# Reading an antibody interface with YjbR

The starting design is an antibody Fv modelled against the YjbR protein from Halogranum. All structures and binding effects described here are computed, not measured.

Target: MQYFTDASAGLREAFEREVLSWPDVSVQTTFGCPSYRVADARFAVLSDQGVSLTCLPDDERRSLAATHQLRPFVADGRAVASWTTVSVTPETVDSLLPAVRQGYEAARSV

Starting design: VH: QVQLQESGPGLVKPSQTLSLTCSFSGFSLSTFLQEAGWIRQPSGKGLEWLAHIVTKRNTFYNPSLKSRLTISKDTSKNQVSLKITSVTAADTAVYFCARKDFEIDVIDDWGQGTLVTVSS VL: DIQMTQSTSSLSASVGDRVTITCRASQDYKYDLSWYQQKPGKAVKLLIYYTKKLQSGVPSRFSGSGSGTDYTLTISSLQQEDFATYFCLQEVRNPPTFGQGTKLEIK

Co-folded model of the target and the binder:
């Protein structure tokens, strides 16, 4: 099973249009998924499950929960509970970018 | 200290299946979401990525070779294996195993490679 | 697939020279790449990742730069131990793809 497929290529394009403009963002792949870092700290991962925020502060996660359904990232039946995953489409991902920015700022401060 | 060691048959006849094993030390393949894989290099030529594996069910293959490749992981032996079916002289190469570091998301540790020659 | 092209297959230089090795992507993939050093019979060694970040233990005479489709590895003052083949790699888009390699020969 692959966690990022062509079904999410449009999501990647929409996400990266904003996020790659941010200072010092580095992109790699983690288990086949696009992975985003700043100052060597990962702050986001894209998959067919949506956008996983990997460095989101607890208060920002609570704020996000008021407007989005939050899930852990699931791989091979096991959950990465510390990752906050939101299912979004290329058309809806912009609503998530403020939370992604908060995770990015938290990763920069580490 | 992470170390990778390839083991292979040395010589394989055309049409047979090539089997390779990579043994890891200083690192556990049971670590969740850790990636390892195989890269080959024909004599005097460039490096070609073949496959990598994350979990038993999460595998990735070079599209041009996909139907002939099988990568697998044995966490109890701390080993990753590759099989290539129906080999020809074009499969003669040095075969490397490699690890992608989870912290930096790049391939950072390689074995020394093992030569496999396909010859009648 | 993203093709990585190292247009120079072989390069000769003398100890002390500044050497630049180039790598070009077939498309602007807007991401970073890695550089590797290969010597015969040795494990391949990571030099540079994220386009310009030096791997621990790699001498500071190595540096990387680039963006868009054009990337370079620079050795500021070539040493005798730098005789090797150098490869770029992109891992940002599947499948991962290597440049063809540039063999650096010391005069």
């Amino acid at each position: 099973m692959q966690y990022f497929t062509d079904a999410s290529a449009g999501l990647r394009e929409a996400f990266e249009r904003e996020v790659l403009s941010w200072p010092d963002v580095s992109v790699q792949t983690t288990f086949g998924c696009p992975s985003y870092r700043v100052a060597d700290a990962r702050f986001a991962v894209l998959s067919d499950q949506g956008v996983s925020l990997t460095c989101l502060p607890d208060d920002e996660r609570r704020s996000l929960a008021a407007t989005h359904q939050l899930r852990p990232f699931v791989a091979d039946g096991r959950a990465v509970a510390s990752w906050t995953t939101v299912s979004v489409t290329p058309e809806t991902v912009d609503s998530l970018l403020p939370a992604v920015r908060q995770g990015y700022e938290a990763a920069r401060s580490v | 200290q992470v170390q990778l060691q390839e083991s292979g048959p040395g010589l394989v006849k055309p049409s047979q299946t090539l089997s390779l094993t990579c043994s890891f030390s200083g690192f556990s393949l049971s670590t969740f979401l850790q990636e390892a894989g195989w890269i080959r290099q024909p004599s005097g030529k460039g490096l070609e990525w073949l496959a990598h594996i994350v979990t038993k069910r999460n595998t990735f293959y070079n599209p041009s070779l996909k139907s002939r490749l099988t990568i697998s992981k044995d966490t109890s032996k701390n080993q990753v294996s590759l099989k290539i079916t129906s080999v020809t002289a074009a499969d003669t190469a040095v075969y490397f195993c490699a690890r992608k570091d989870f912290e930096i998301d790049v391939i950072d540790d390689w074995g020394q490679g093992t030569l496999v020659t396909v010859s009648s | 697939d993203i093709q990585m092209t190292q247009s120079t297959s072989s390069l000769s230089a003398s100890v002390g020279d500044r050497v630049t090795i180039t790598c070009r992507a077939s498309q602007d993939y807007k991401y970073d790449l890695s550089w590797y050093q290969q010597k015969p019979g040795k494990a391949v060694k990571l030099l540079i990742y994220y386009t310009k970040k030096l791997q621990s233990g790699v001498p500071s005479r190595f540096s990387g730069s680039g963006s868009g489709t054009d990337y370079t590895l620079t050795i500021s003052s070539l040493q005798q131990e730098d005789f090797a083949t150098y490869f770029c790699l992109q891992e940002v888009r599947n499948p991962p793809t290597f440049g063809q390699g540039t063999k650096l020969e010391i005069k």

Numbering is sequential along each chain. Binder residues are marked HC (heavy chain) or LC (light chain), and unmarked residues belong to the target.

HC Leu33, HC Glu35, HC Val54, HC Phe60 and HC Phe102 surround Phe31 in a target loop. CDR-H3 lies against the preceding strand, with HC Asp105 forming salt bridges to Arg37 and Arg42. CDR-H2 meets the target's N-terminus, while the light chain reaches Ser26, Arg37 and Asp40.

Each round mutates the template, the best design so far, and is compared with it.

## Round 1

How would you describe the binding consequence of HC Ser30Ala, HC Phe32Ile and LC Pro95Arg?

Prediction: A large improvement.

In CDR-H1, HC Ile32 gives up the ring's packing on Ala75 and Arg78, and HC Ala30 only grazes Arg78. LC position 95 makes no steady contact before or after. Elsewhere, HC Ile104 and LC Tyr31 engage Gln28. The contacts do not clearly explain the gain, but all three mutations enter the template.

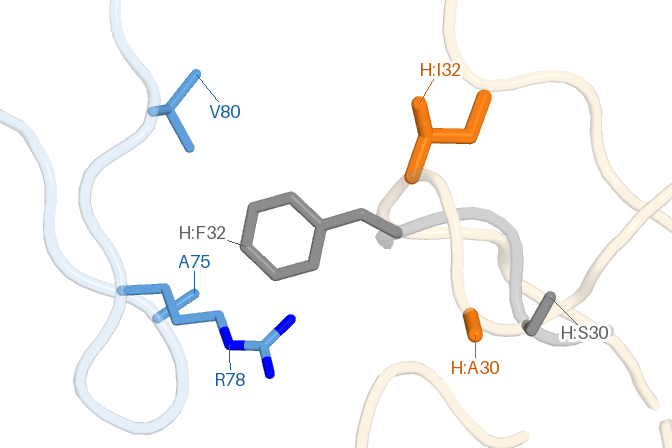
HC Phe32Ile and HC Ser30Ala near Ala75, Arg78 and Val80, with old side chains gray, new ones orange and target residues blue. Dashes in these pictures mark polar contacts in a single prediction; a bond that most other predictions lack is treated as absent in the text.

## Round 2

Should HC Glu35Asp, HC Phe60Tyr, LC Tyr50Leu and LC Asn94Leu boost binding?

Prediction: No, expect a steep decline.

HC Asp35, one carbon shorter, loses both the packing on Phe31 and the hydrogen bond to its backbone. LC Leu50 leaves Arg37 for Gln28 and Asp40. These losses may outweigh HC Tyr60's new bond to the Phe31 backbone. LC position 94 still contacts Gly32.

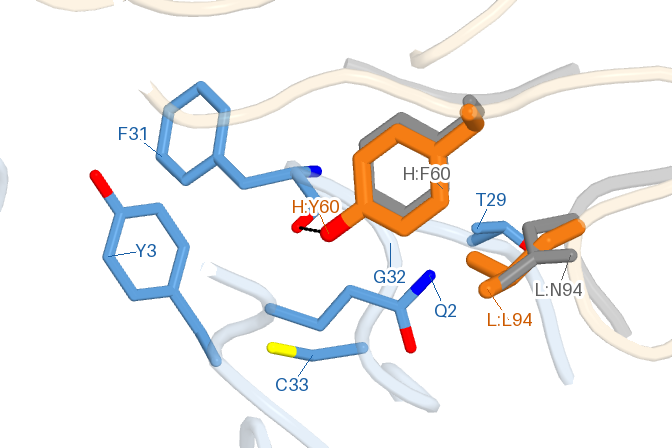
HC Phe60Tyr and LC Asn94Leu beside Gln2, Phe31 and Gly32.

## Round 3

Do HC Leu33Phe, HC Val54Ile and LC Asp32Pro make a better, worse or equivalent binder?

Prediction: A much worse binder.

Both heavy-chain replacements still rest against Phe31. In CDR-L1, LC Asp32 bonds to Ser26, the Val27 backbone and Arg37, whereas proline merely packs on Gln28. Lacking both a charge and a backbone NH, proline is the likeliest cause.

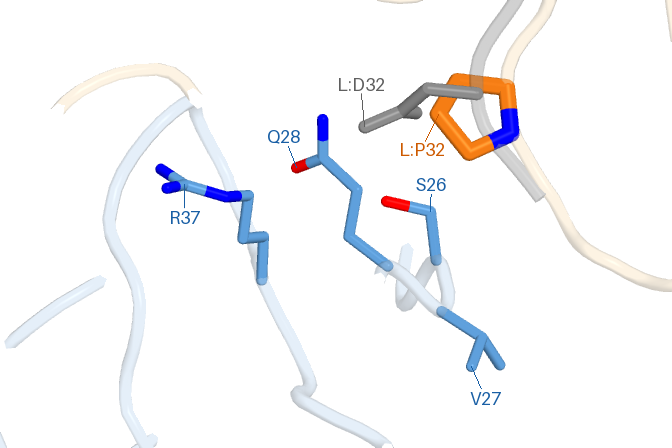
LC Asp32Pro with Ser26, Val27, Gln28 and Arg37.

## Round 4

Is binding stronger or weaker with HC Glu35Met and HC Thr59Val?

Prediction: Much weaker.

HC Met35 has roughly glutamate's length but cannot reproduce its hydrogen bond, and hardly reaches Phe31. In CDR-H2, HC Val59 loses threonine's backbone bond to Gln2, perhaps through a loop shift. Either loss could matter.

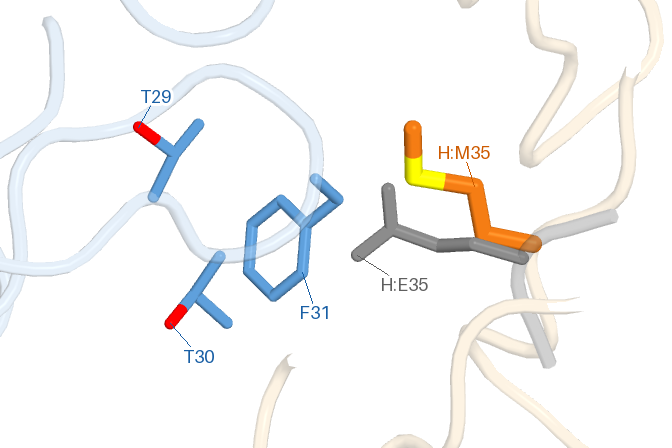
HC Glu35Met near Thr29, Thr30 and Phe31.

## Round 5

What is the binding consequence of HC Phe60Tyr and HC Asp105Phe?

Prediction: Essentially none.

HC Phe105 forfeits a hydrogen bond to Thr30 and the Arg42 salt bridge. It instead lies against Thr30, Phe31 and Arg42 and bonds to Gln28 through its backbone, which may compensate. HC Tyr60 keeps Gln2 and Gly32 but slips off Phe31. The template stays.

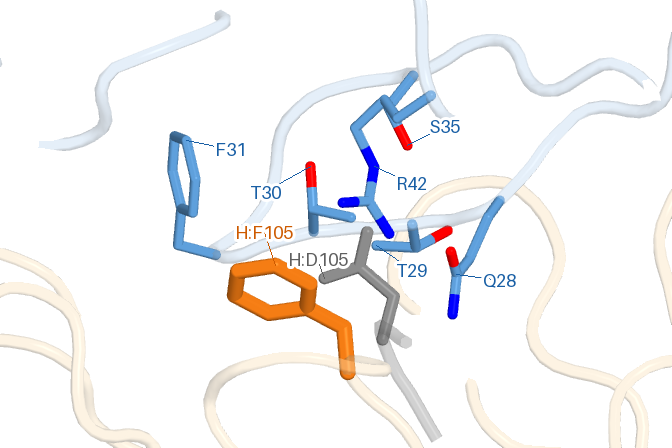
HC Asp105Phe among Gln28, Thr30, Phe31 and Arg42.

## Round 6

Would you expect a boost from HC Glu35Pro, HC Glu103Met and LC Tyr50Phe?

Prediction: No, a sharp decline.

The variant has no reliable modelled pose, so its contacts are unknown. Proline removes the carboxylate that holds the Phe31 backbone and may distort its own strand. The other mutations remove a charge near Arg42 and a hydroxyl near Arg37.

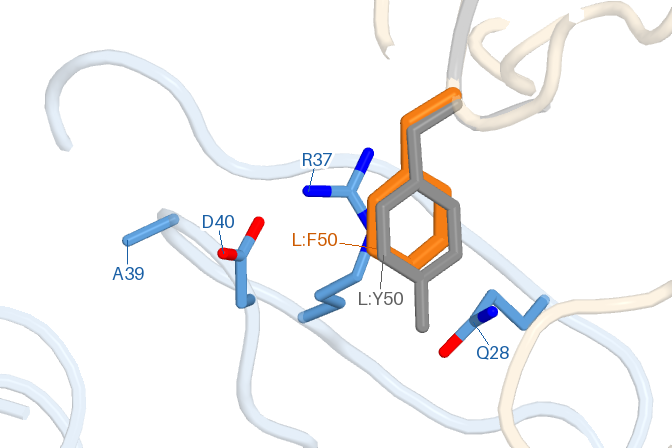
LC Tyr50Phe, overlaid on the template's pose, near Arg37 and Asp40.

## Round 7

Evaluate HC Leu33Ile, HC Thr59Ile and LC Arg93Gln: better, worse or equivalent?

Prediction: Far worse.

HC Ile33 preserves the Phe31 contact, and LC Gln93 loses only faint contacts with Arg12 and Thr29. HC Ile59, like valine earlier, loses the backbone bond to Gln2. The repetition suggests that threonine helps position this stretch, though neither replacement is tested alone.

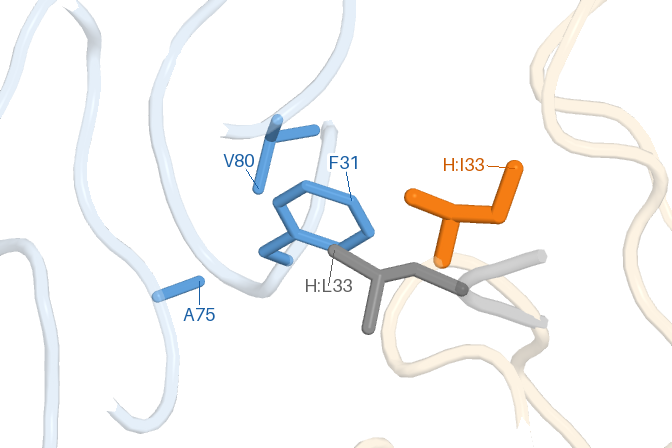
HC Leu33Ile with Phe31, Ala75 and Val80.

## Round 8

Which word suits binding with HC Thr31Ser and HC Leu33Tyr: stronger or weaker?

Prediction: Stronger.

HC Tyr33 keeps leucine's contact with Phe31 and extends to Val80, plausibly covering more hydrophobic surface. HC Ser31 newly brushes Arg78. The gain comes even though HC Glu35 loses its hydrogen bond. Both mutations join the template.

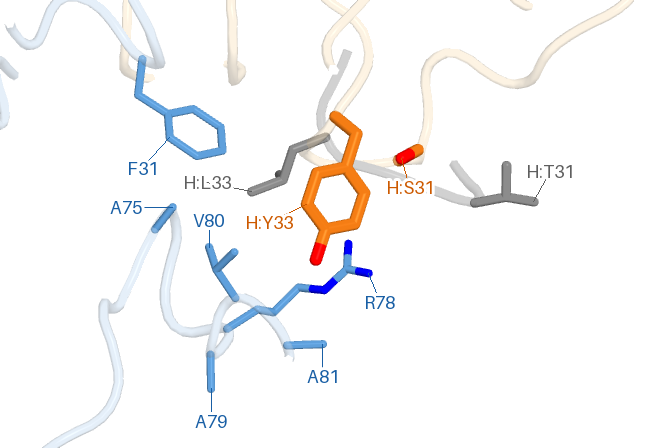
HC Leu33Tyr and HC Thr31Ser near Phe31, Arg78 and Val80.

## Round 9

Describe the binding consequence of HC Lys100Leu, HC Glu103Gln and HC Asp105Leu.

Prediction: A large decline.

No dependable pose emerges. CDR-H3 loses three charges, including the lysine that bonds to the Thr29 backbone and the aspartate that holds Thr30 and Arg42. Since round 5 tolerates losing that aspartate, the lysine or the combined change may be responsible.

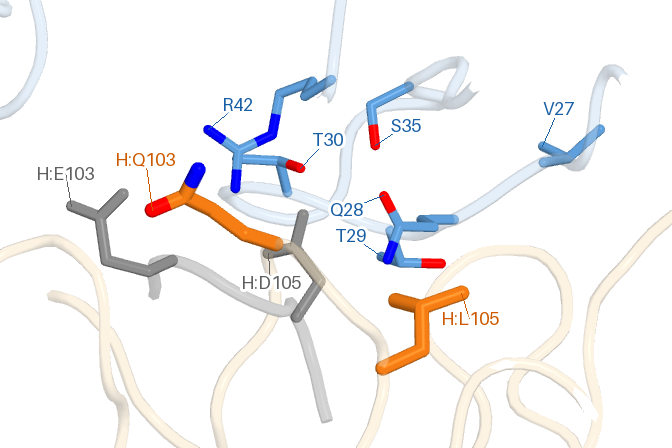
HC Asp105Leu and HC Glu103Gln, overlaid on the template's pose, near Gln28, Thr30 and Arg42.

## Round 10

Are HC Thr55Lys, LC Tyr50Ser and LC Lys53Arg likely to boost binding?

Prediction: No, expect a major drop.

Again the pose is uncertain. In the template, HC Thr55 sits against Asp76, LC Tyr50 against Arg37, and LC Lys53 pairs with Asp40. Lysine and arginine could suit those aspartates by charge, so their bulk or the missing tyrosine ring may be the problem.

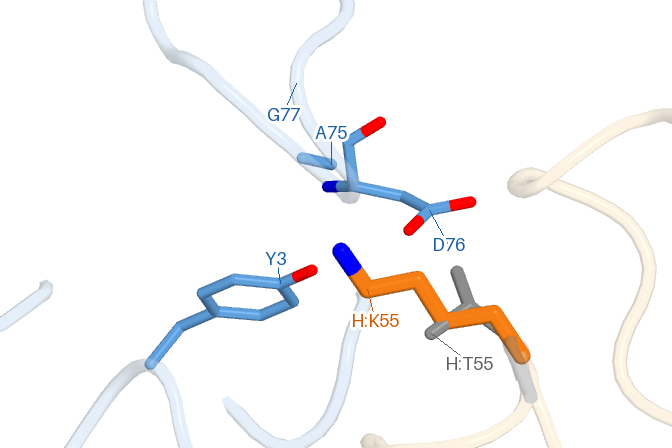
HC Thr55Lys, overlaid on the template's pose, near Tyr3, Ala75 and Asp76.

## Round 11

Is the variant with HC Ala30Val, HC Phe60Ile, LC Tyr29Gly and LC Asn94His better, worse or equivalent?

Prediction: Worse.

HC Val30 loses a backbone bond to Arg78, and HC Ile60 only skims Gln2 and Gly32, where the ring fits closely. LC His94 stays against Gly32 but drops asparagine's bond to its backbone. LC Gly29 gains just a faint touch on Val27. Several small losses probably add up.

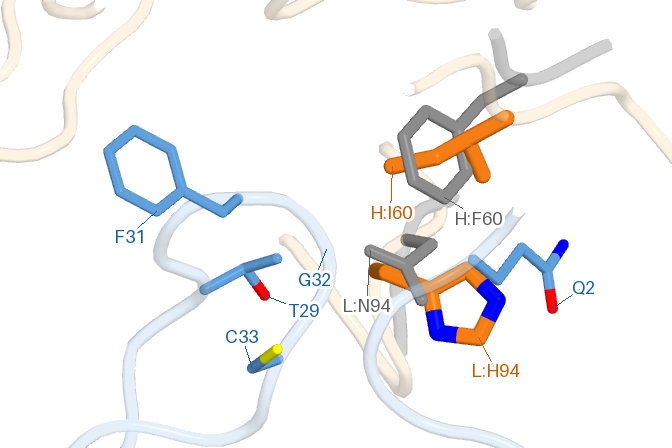
LC Asn94His and HC Phe60Ile around Gln2, Phe31 and Gly32.

## Round 12

Stronger or weaker: how does binding change with HC Tyr33Phe, HC Gln34Asn, LC Thr51Asn and LC Pro96Leu?

Prediction: Stronger.

HC Phe33 keeps Phe31 and Val80, so that packing needs no hydroxyl. LC Asn51 now grazes Ser26 and Arg37, while HC position 34 and LC position 96 remain without steady contacts. HC Glu35 recovers its hydrogen bond. No single mutation can be credited, and all four are carried forward.

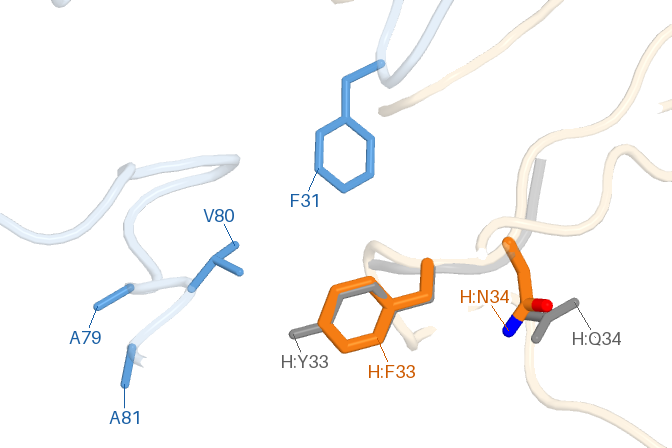
HC Tyr33Phe and HC Gln34Asn near Phe31 and Val80.

## Round 13

Sum up the binding consequence of HC Thr55Leu, HC Arg57Val, LC Asp32Asn and LC Lys53Tyr.

Prediction: A marked decline.

LC Asn32 keeps aspartate's hydrogen bonds but loses the Arg37 salt bridge, and LC Tyr53 trades the Asp40 bridge for contact with Ala39. HC Val57 loses its backbone bond to Met1. HC Leu55 adds packing on Tyr3 and Ala75, apparently too little to offset these losses.

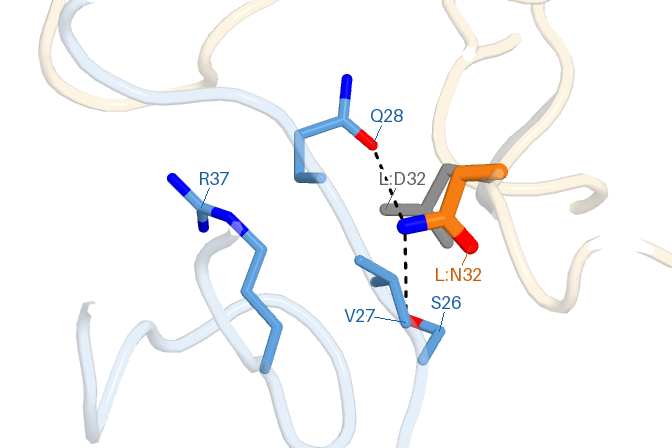
LC Asp32Asn with Ser26, Val27, Gln28 and Arg37.

## Round 14

Should binding rise with HC Ala30Ser and HC Phe33Gly?

Prediction: No, expect about the same.

HC Gly33 surrenders Val80 and nearly all contact with Phe31. Meanwhile, HC Ser30 bonds to Arg78 through its backbone and HC Ile32 settles against the same arginine. Either these gains compensate or the ring matters less than its contacts suggest. The template stays.

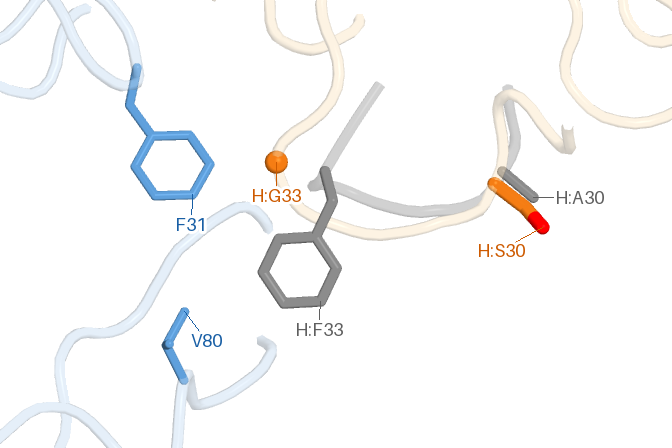
HC Phe33Gly and HC Ala30Ser near Phe31 and Val80.

## Round 15

Do HC Glu35Gly and LC Tyr50Arg give a better, worse or equivalent binder?

Prediction: A far worse binder.

HC Gly35 loses glutamate's hold on Phe31. LC Arg50 gains a salt bridge to Asp40 but puts positive charge beside Arg37, where tyrosine lies without repulsion. Both changes plausibly hurt.

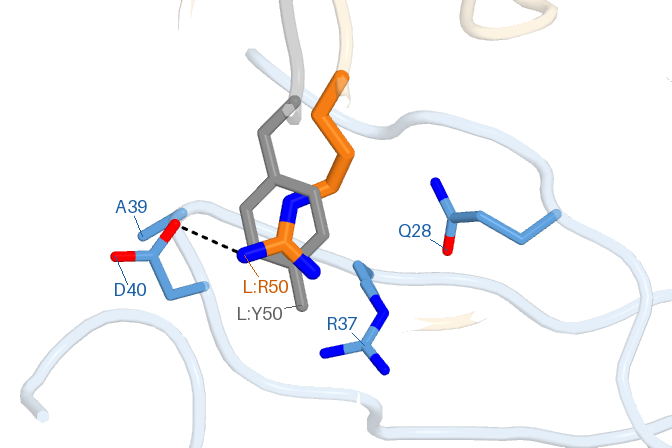
LC Tyr50Arg near Gln28, Arg37 and Asp40.

## The best design

The round 12 design is the best overall, predicted to bind far better than the start, with a confidently modelled interface. It carries HC Ser30Ala, HC Thr31Ser, HC Phe32Ile, HC Leu33Phe, HC Gln34Asn, LC Thr51Asn, LC Pro95Arg and LC Pro96Leu.

Final design: VH: QVQLQESGPGLVKPSQTLSLTCSFSGFSLASIFNEAGWIRQPSGKGLEWLAHIVTKRNTFYNPSLKSRLTISKDTSKNQVSLKITSVTAADTAVYFCARKDFEIDVIDDWGQGTLVTVSS VL: DIQMTQSTSSLSASVGDRVTITCRASQDYKYDLSWYQQKPGKAVKLLIYYNKKLQSGVPSRFSGSGSGTDYTLTISSLQQEDFATYFCLQEVRNRLTFGQGTKLEIK

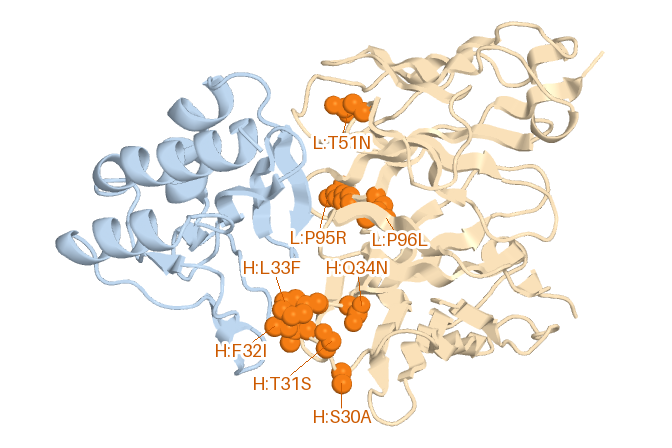
The final complex, with the target pale blue, the binder pale orange and side chains that differ from the start as orange spheres.

## What this target wants

Because mutations come in groups, these preferences are inferences. Around Phe31 and Gly32, the predictions favor HC Glu35 and LC Asn94 for hydrogen bonds, with rings at HC positions 60 and 102 for packing. A ring at HC position 33 reaches Val80 but appears dispensable.

Along the target's strands and at Asp40, they favor matched polar groups: LC Asp32 for Arg37, LC Lys53 for Asp40 and HC Lys100 for the Thr29 backbone, with LC Tyr50 lying against Arg37. HC position 105 accepts aspartate or phenylalanine. In CDR-H2, they favor threonine at HC positions 55 and 59.

The predictions argue against replacing HC Glu35 or LC Tyr50, breaking the light-chain salt bridges, placing positive charge beside Arg37, or stripping several charges from CDR-H3 at once.